Mutating a minibinder against an HTH hxlR-type domain-containing protein

Our target is an HTH hxlR-type domain-containing protein: MKLLEGRWKLVILFHLFGGRIMRFSDLERAIPGISQKMLIQQLRQMEGDGIVRRIVHHQVPPKVEYALTDWGQDLCPALDALLTWAANRPAPDDAADTADPGAPAKMAET

Our starting minibinder is: SPPSAKEVVKEAIEQAENGDEEALDYLVEYAKASPLGPILAVIIAEIFKKAGKKDLEEKFLEKFEED

Computed backbone of the complex, before any changes:
């Protein structure tokens, strides 16, 4: 289940990136398929990890919001750069492994 | 401070893709030790998958999930 949790954390991370501040219901609505229980668990873990901070507003009715910490905000560009680097590589490393040995393996990669 | 996570992970990914088992083990241990662990694991696995390295992706995730 660590992988599934990592996928949810990544989605939450990028929804909050850019200085966004969101209520629990906003996140739930923005992330189709996540259960309320899973979202609570992931936000709690991310708060404990120092990626997310919980903001409580003293008003009537009370409002609770979530945002990235400064460290969480810095993380997003680093991860995006890795993904961009990987997507922009000139060719898949093992394209030859997925091509038939006896077929024209030289599909146009350009 | 230390090199960015991008620089370290990028180099290790390339080495692992070239068959360097020590680089693969480094990626696993780095992800396990990081507070970013599960996020890093998803990113690294996706990179291997997009590169057509399904065996490497599977091996990485299997090692990451080991307790």
């Amino acid at each position: 289940m660590k992988l599934l949790e990592g996928r949810w954390k990544l989605v939450i991370l990028f929804h909050l990136f850019g200085g966004r501040i969101m209520r629990f219901s906003d996140l739930e609505r923005a992330i189709p398929g996540i259960s309320q229980k899973m979202l609570i668990q992931q936000l709690r873990q991310m708060e404990g990890d120092g990626i997310v901070r919980r903001i409580v507003h003293h008003q009537v009715p009370p409002k609770v919001e979530y945002a990235l910490t400064d460290w969480g905000q810095d993380l997003c560009p680093a991860l995006d750069a890795l993904l961009t680097w990987a997507a922009n590589r000139p060719a898949p490393d093992d394209a030859a492994d997925t091509a038939d040995p006896g077929a024209p393996a030289k599909m146009a990669e350009t | 401070s230390p090199p960015s996570a991008k620089e370290v992970v990028k180099e290790a990914i390339e080495q692992a893709e070239n068959g360097d088992e020590e680089a693969l083990d480094y990626l696993v241990e780095y992800a396990k030790a990081s507070p970013l662990g599960p996020i890093l694991a998803v990113i690294i696995a996706e990179i291997f998958k997009k590169a057509g390295k399904k065996d490497l992706e599977e091996k990485f995730l299997e090692k990451f999930e080991e307790d």

Every structure and effect here is a model's prediction, plausible but never measured.

The first trial makes I13L, E17R and E65L in the starting design, our initial reference. Binder I13 rests on target W85, E17 forms a salt bridge with target R89, and E65 contacts target K2 and hydrogen-bonds to the L3 backbone. The resulting binder is predicted to be looser than the reference. It cannot be placed reliably, but losing those polar interactions may contribute.

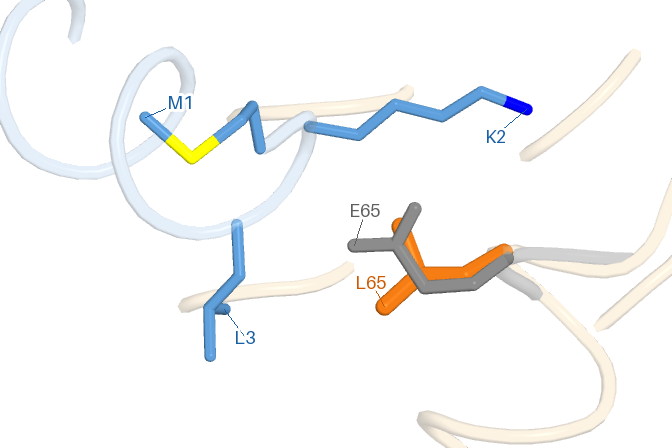
E65L is overlaid on the reference pose near target K2 and L3, with the old side chain gray, the new one orange and the target blue. Here and below, any dashes link polar atoms that lie close in one sampled model; the text counts only contacts that most of the models share.

Next come L61F, E65W and D67Y. Binder L61 leans on target L3, E65 engages target K2 and L3, and D67 grazes that same K2. The predicted grip loosens. No dependable pose emerges; perhaps the aromatic rings crowd this patch.

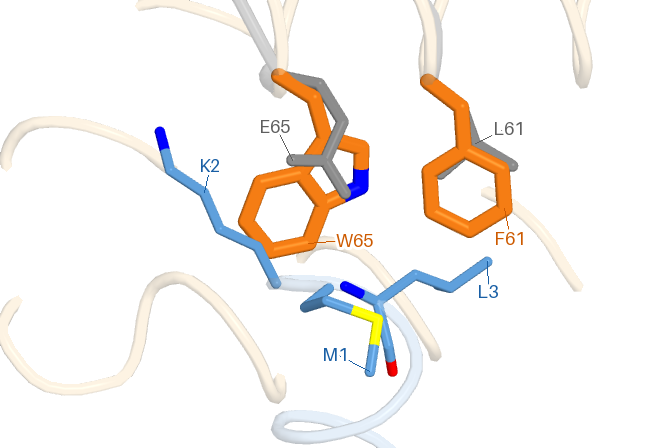
E65W and L61F are overlaid on the reference pose near target K2 and L3.

Now take I47Q and E66W. Binder I47, in helix 3, touches target A86, while E66 has no lasting partner. The prediction: a worse binder. Its placement is uncertain, though polar glutamine may suit that nonpolar contact poorly.

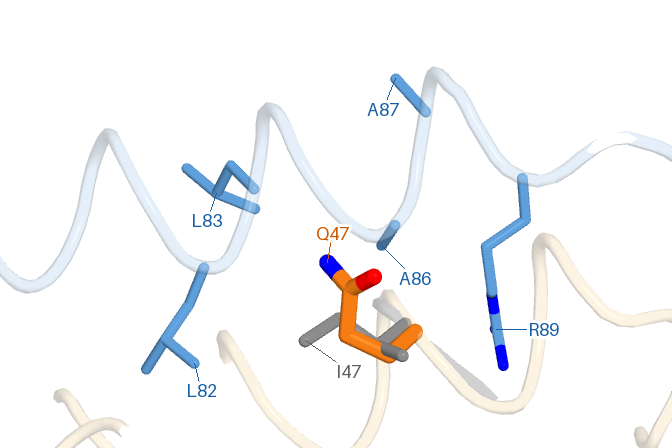
I47Q is overlaid on the reference pose near target L82, L83 and A86.

We then try P35I, L36I and A51G. In the binder's loop, P35 meets target W71 and L36 meets target I51, W71 and L75; binder A51 skims target R89, P92 and D93. Computed binding shows rough parity, so the reference stays. I35 now touches target D49, I36 loses target W71, G51 loses target P92's neighbor D93, and the binder's I47 backbone hydrogen-bonds to target R89. Gains and losses may cancel.

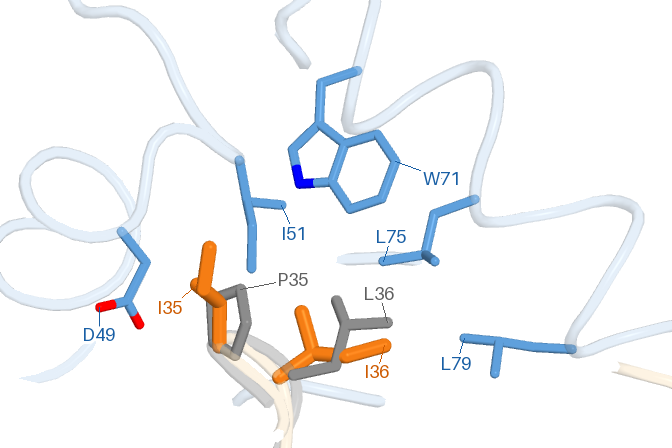
L36I and P35I appear with target D49, I51, W71 and L75.

I47W and E65F replace the isoleucine on target A86 and the glutamate at target K2 and L3. Modelled binding strength seems lower than the reference's. The pose is unresolved, but phenylalanine cannot supply glutamate's hydrogen bond, and tryptophan may be too bulky.

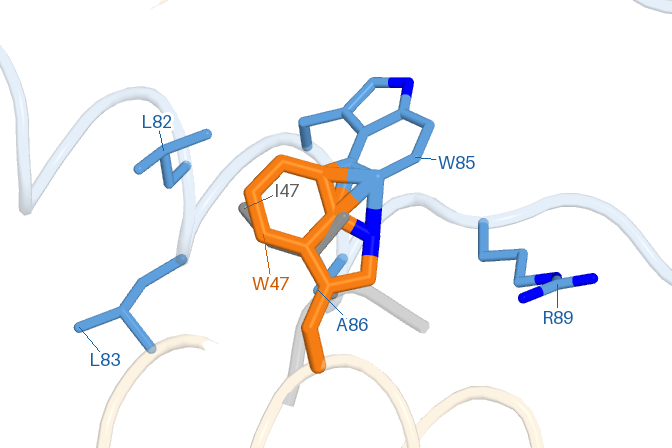
I47W appears with target W85, A86 and R89.

Consider I13K and L36F, where I13 lies against target W85 and L36 against target I51, W71 and L75. This pair yields a binder expected to be looser than the reference. Without a trustworthy structure, we can only suspect that charge or bulk disturbs these hydrophobic contacts.

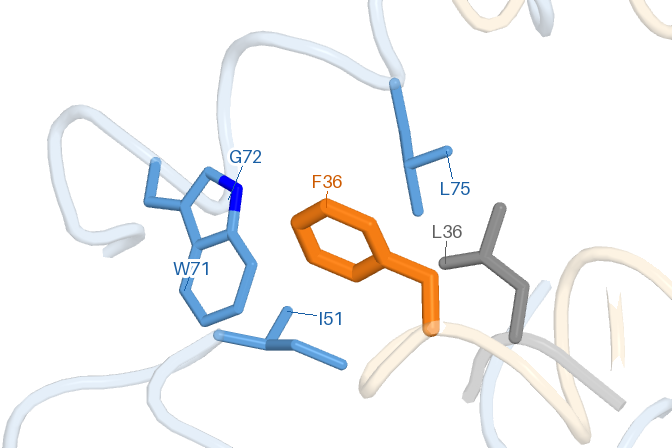
L36F appears with target I51, W71 and L75.

P2L changes a binder loop residue with no persistent target contact. The predicted grip neither tightens nor loosens appreciably, and the reference stays. Leucine finds no partner either, which probably explains it.

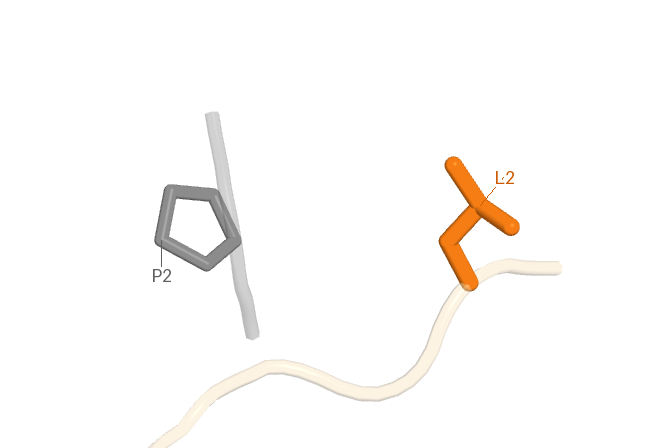
P2L is shown with the old binder overlaid on the new pose and no target residue nearby.

P35Y and I47F put rings where proline touches target W71 and isoleucine touches target A86. The computed result: a worse binder. The new contacts are uncertain, and either ring might fit badly.

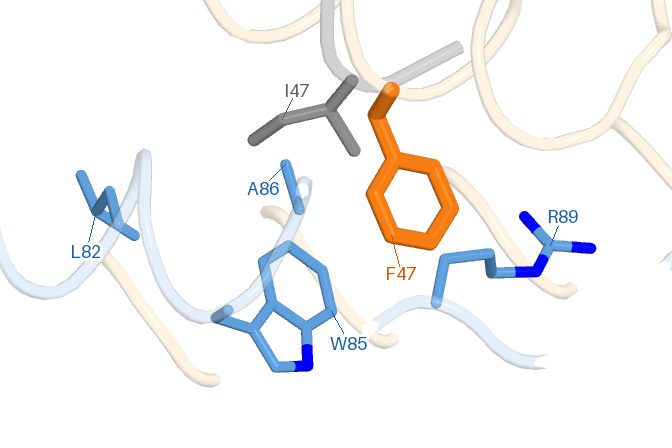
I47F appears with target L82, W85 and A86.

P38D and K50M both fall in binder helix 3, where P38 brushes target K2, G6 and K9, and K50 has no regular partner. For predicted binding, the result is a gain, and this becomes the reference. D38 sits against target G6 and K9, forming a salt bridge with the lysine despite the like charge of target E5 nearby. M50 reaches target A86 and A87, whose small nonpolar side chains suit a flexible methionine. Either mutation, or both, could be responsible.

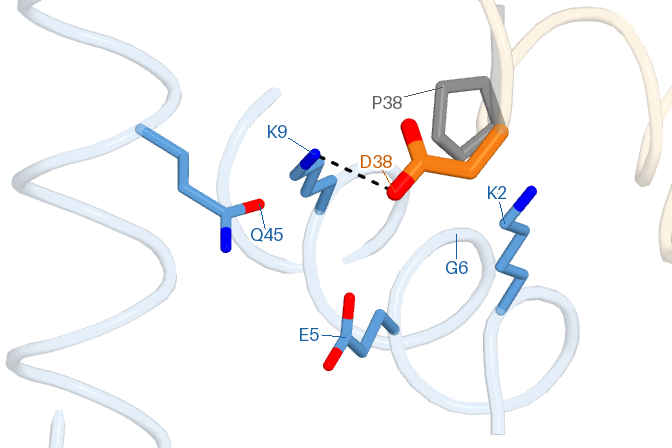
P38D appears with target E5, G6 and K9.

I47Y comes alone, replacing an isoleucine that now contacts target L82 and A86. Modelled binding strength seems far lower than the reference's. No reliable pose results, but here the loss belongs to position 47. The site plausibly prefers a moderately sized aliphatic side chain to a ring or a polar group.

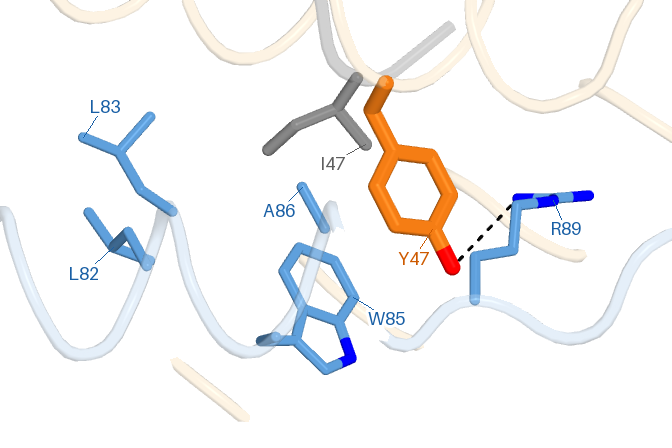
I47Y appears with target L82, W85 and A86.

L36I also comes alone, at the leucine touching target I51, W71 and L75. The resulting binder is predicted to be tighter and becomes the reference. Isoleucine keeps the same partners, so contacts do not explain the gain. Its earlier, neutral outing involved other mutations and a different reference.

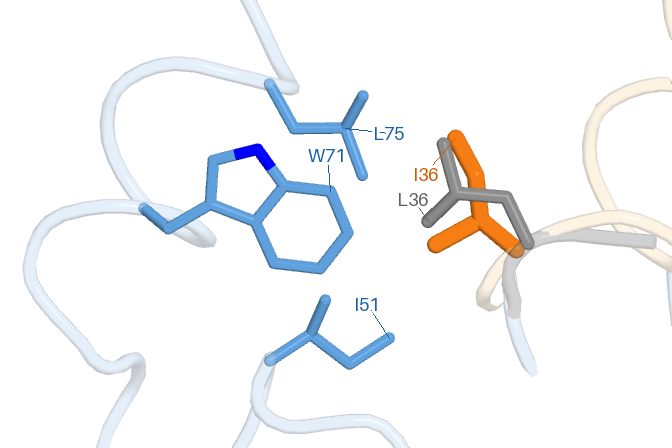
L36I appears with target I51, W71 and L75.

In binder helix 1, K6V replaces a lysine that only grazes target A81 and L82. The predicted grip tightens, and we carry the mutation forward. V6 settles against target A78 and L82, and binder V9 regains contact with that leucine. A compact nonpolar side chain probably matches this hydrophobic surface better than a long charged one.

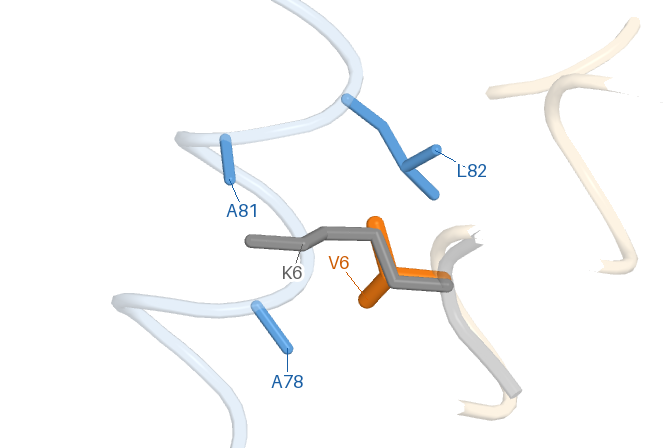
K6V appears with target A78, A81 and L82.

Next are E17R and E65D. E17 pairs with target R89, while E65 now only skims target K2 and L3. The prediction: a far worse binder. R17 still touches target R89, but sets positive charge against positive charge, and the shorter D65 just brushes target K2. Repulsion in place of a salt bridge is a likely cause, though the mutations are not separated.

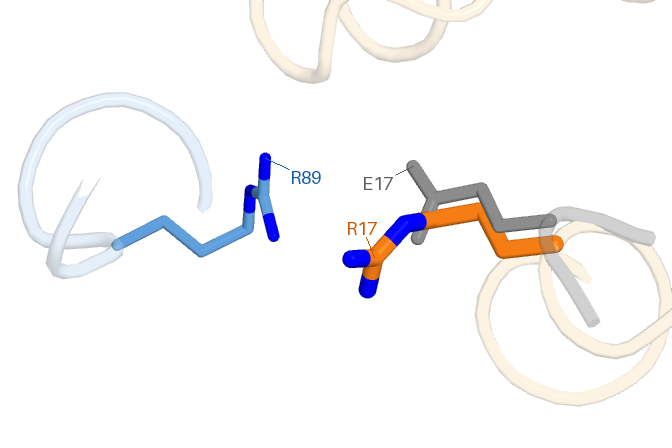
E17R appears with target R89.

In binder helix 4, D55E changes a residue with no stable contact, and L61V changes one resting on target L3. Computed binding comes out near parity, so neither is kept. E55 remains unengaged and V61 still reaches target L3, suggesting that a smaller hydrophobic residue suffices.

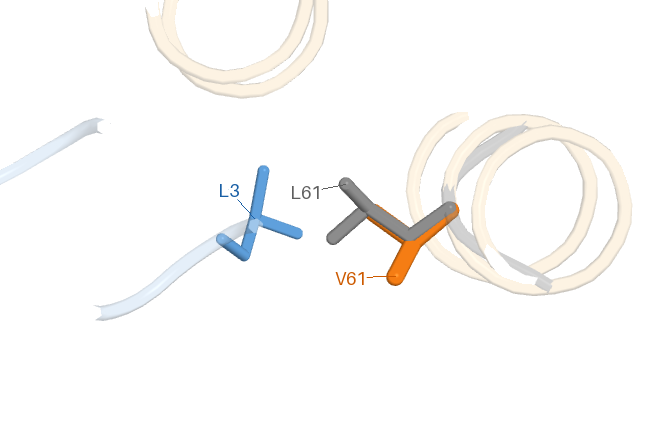
L61V appears with target L3, the old binder overlaid on the new pose.

E17Y and P35T replace the glutamate bridging to target R89 and the proline lightly touching target D49 and W71. Expected binding strength is lower than the reference's. Y17 lies against target R89 and P92, and T35 against target D49. These contacts may not repay the lost salt bridge.

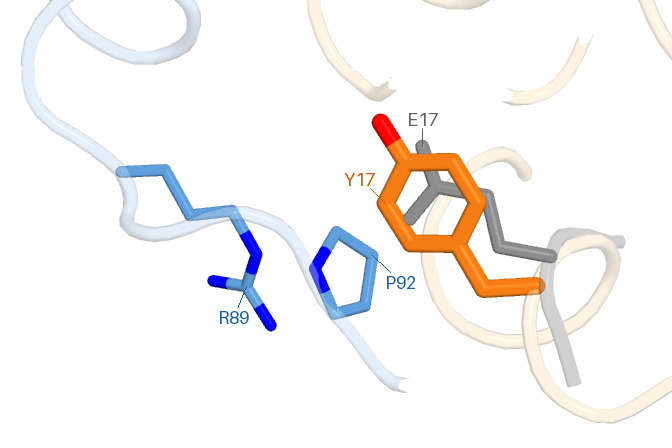
E17Y appears with target R89 and P92, the old binder overlaid on the new pose.

Now combine P35I, I43V and L61V. P35 brushes target D49 and W71, I43 contacts target L10, L82 and L83, and L61 meets target L3. The resulting binder is predicted to be tighter and becomes the reference. I35 engages its partners more fully, and both valines keep theirs. Elsewhere, binder I39 gains target L10, and binder D67 forms a salt bridge with target K2. The smaller side chains may let the binder settle differently, but no single mutation can take the credit.

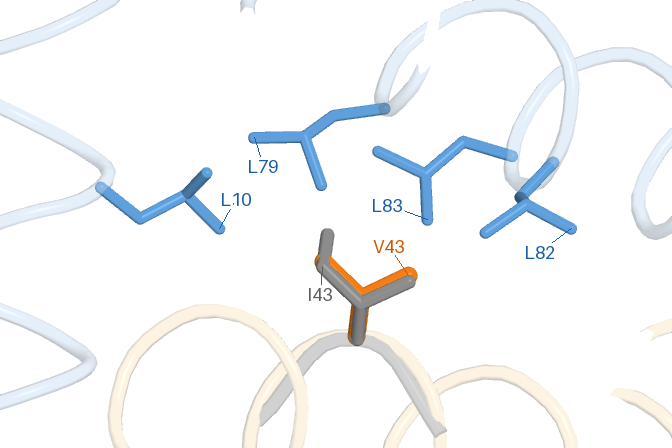
I43V appears with target L10, L82 and L83.

V9I and I13V enlarge the binder residue on target L82 and trim the one on target W85. The modelled grip tightens, and both join the reference. Each keeps its partner; binder E46 gains target L83, while I39 loses target L10 and I47 loses target L82. The fit may shift subtly, but these contacts offer no clear explanation.

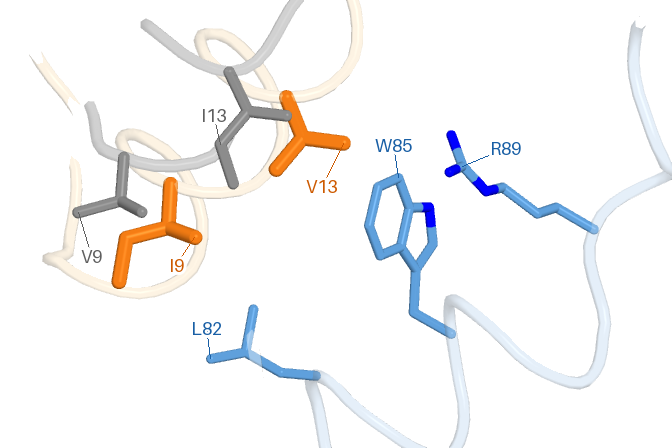
I13V and V9I appear with target L82 and W85.

I47W, on its own, replaces an isoleucine now resting on target W85 and A86. The computed result: a far worse binder. Tryptophan keeps those partners, yet binder I9, I36 and E46 lose target L82, W71 and L83, respectively. The large ring probably unsettles the wider interface, consistent with this site preferring isoleucine's size and nonpolar character.

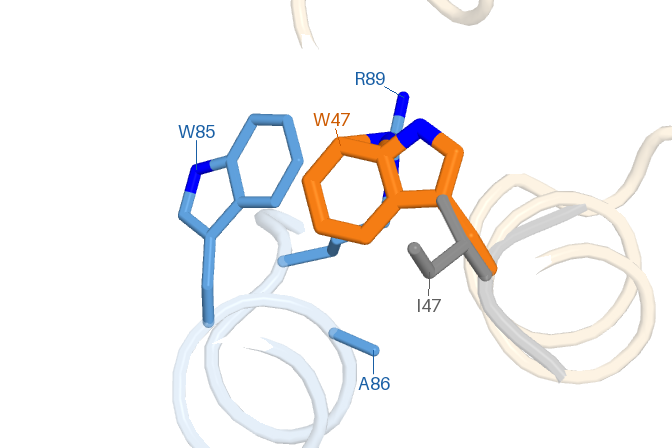
I47W appears with target W85, A86 and R89, the old binder overlaid on the new pose.

The best design carries K6V, V9I, I13V, P35I, L36I, P38D, I43V, K50M and L61V, and is predicted to bind far better than the start, with a confidently modelled interface.

Its sequence is: SPPSAVEVIKEAVEQAENGDEEALDYLVEYAKASIIGDILAVVIAEIFKMAGKKDLEEKFVEKFEED

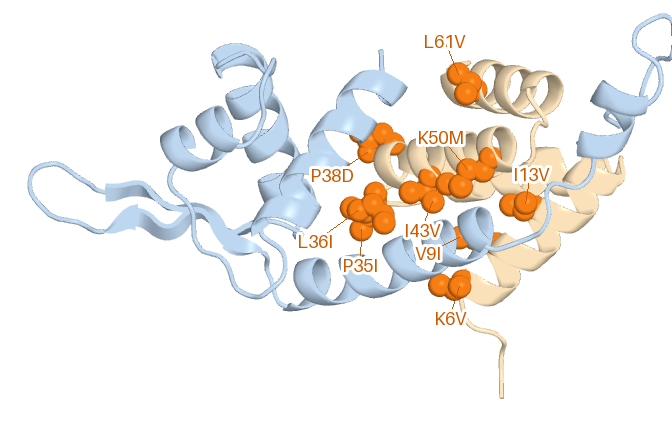
The final complex shows the target in pale blue and the binder in pale orange, with mutated side chains as orange spheres.

So what does this target want? The predictions favor aliphatic side chains along its hydrophobic surface. In binder helix 1, V6 and I9 cover target L82, and V13 meets target W85. In the loop, I35 and I36 share target W71. In helix 3, V43 meets target L82 and L83, I47 meets target W85 and A86, and M50 reaches target A86 and A87. Binder V42 and V61 cover target L3.

Around these, the predictions favor acidic binder residues: E17 opposite target R89, D38 opposite target K9, and E65 hydrogen-bonding to the backbone of target K2 and L3, although each was only changed alongside other mutations. They argue against replacing E17 or E65 and, most clearly, against putting a large aromatic ring in place of I47.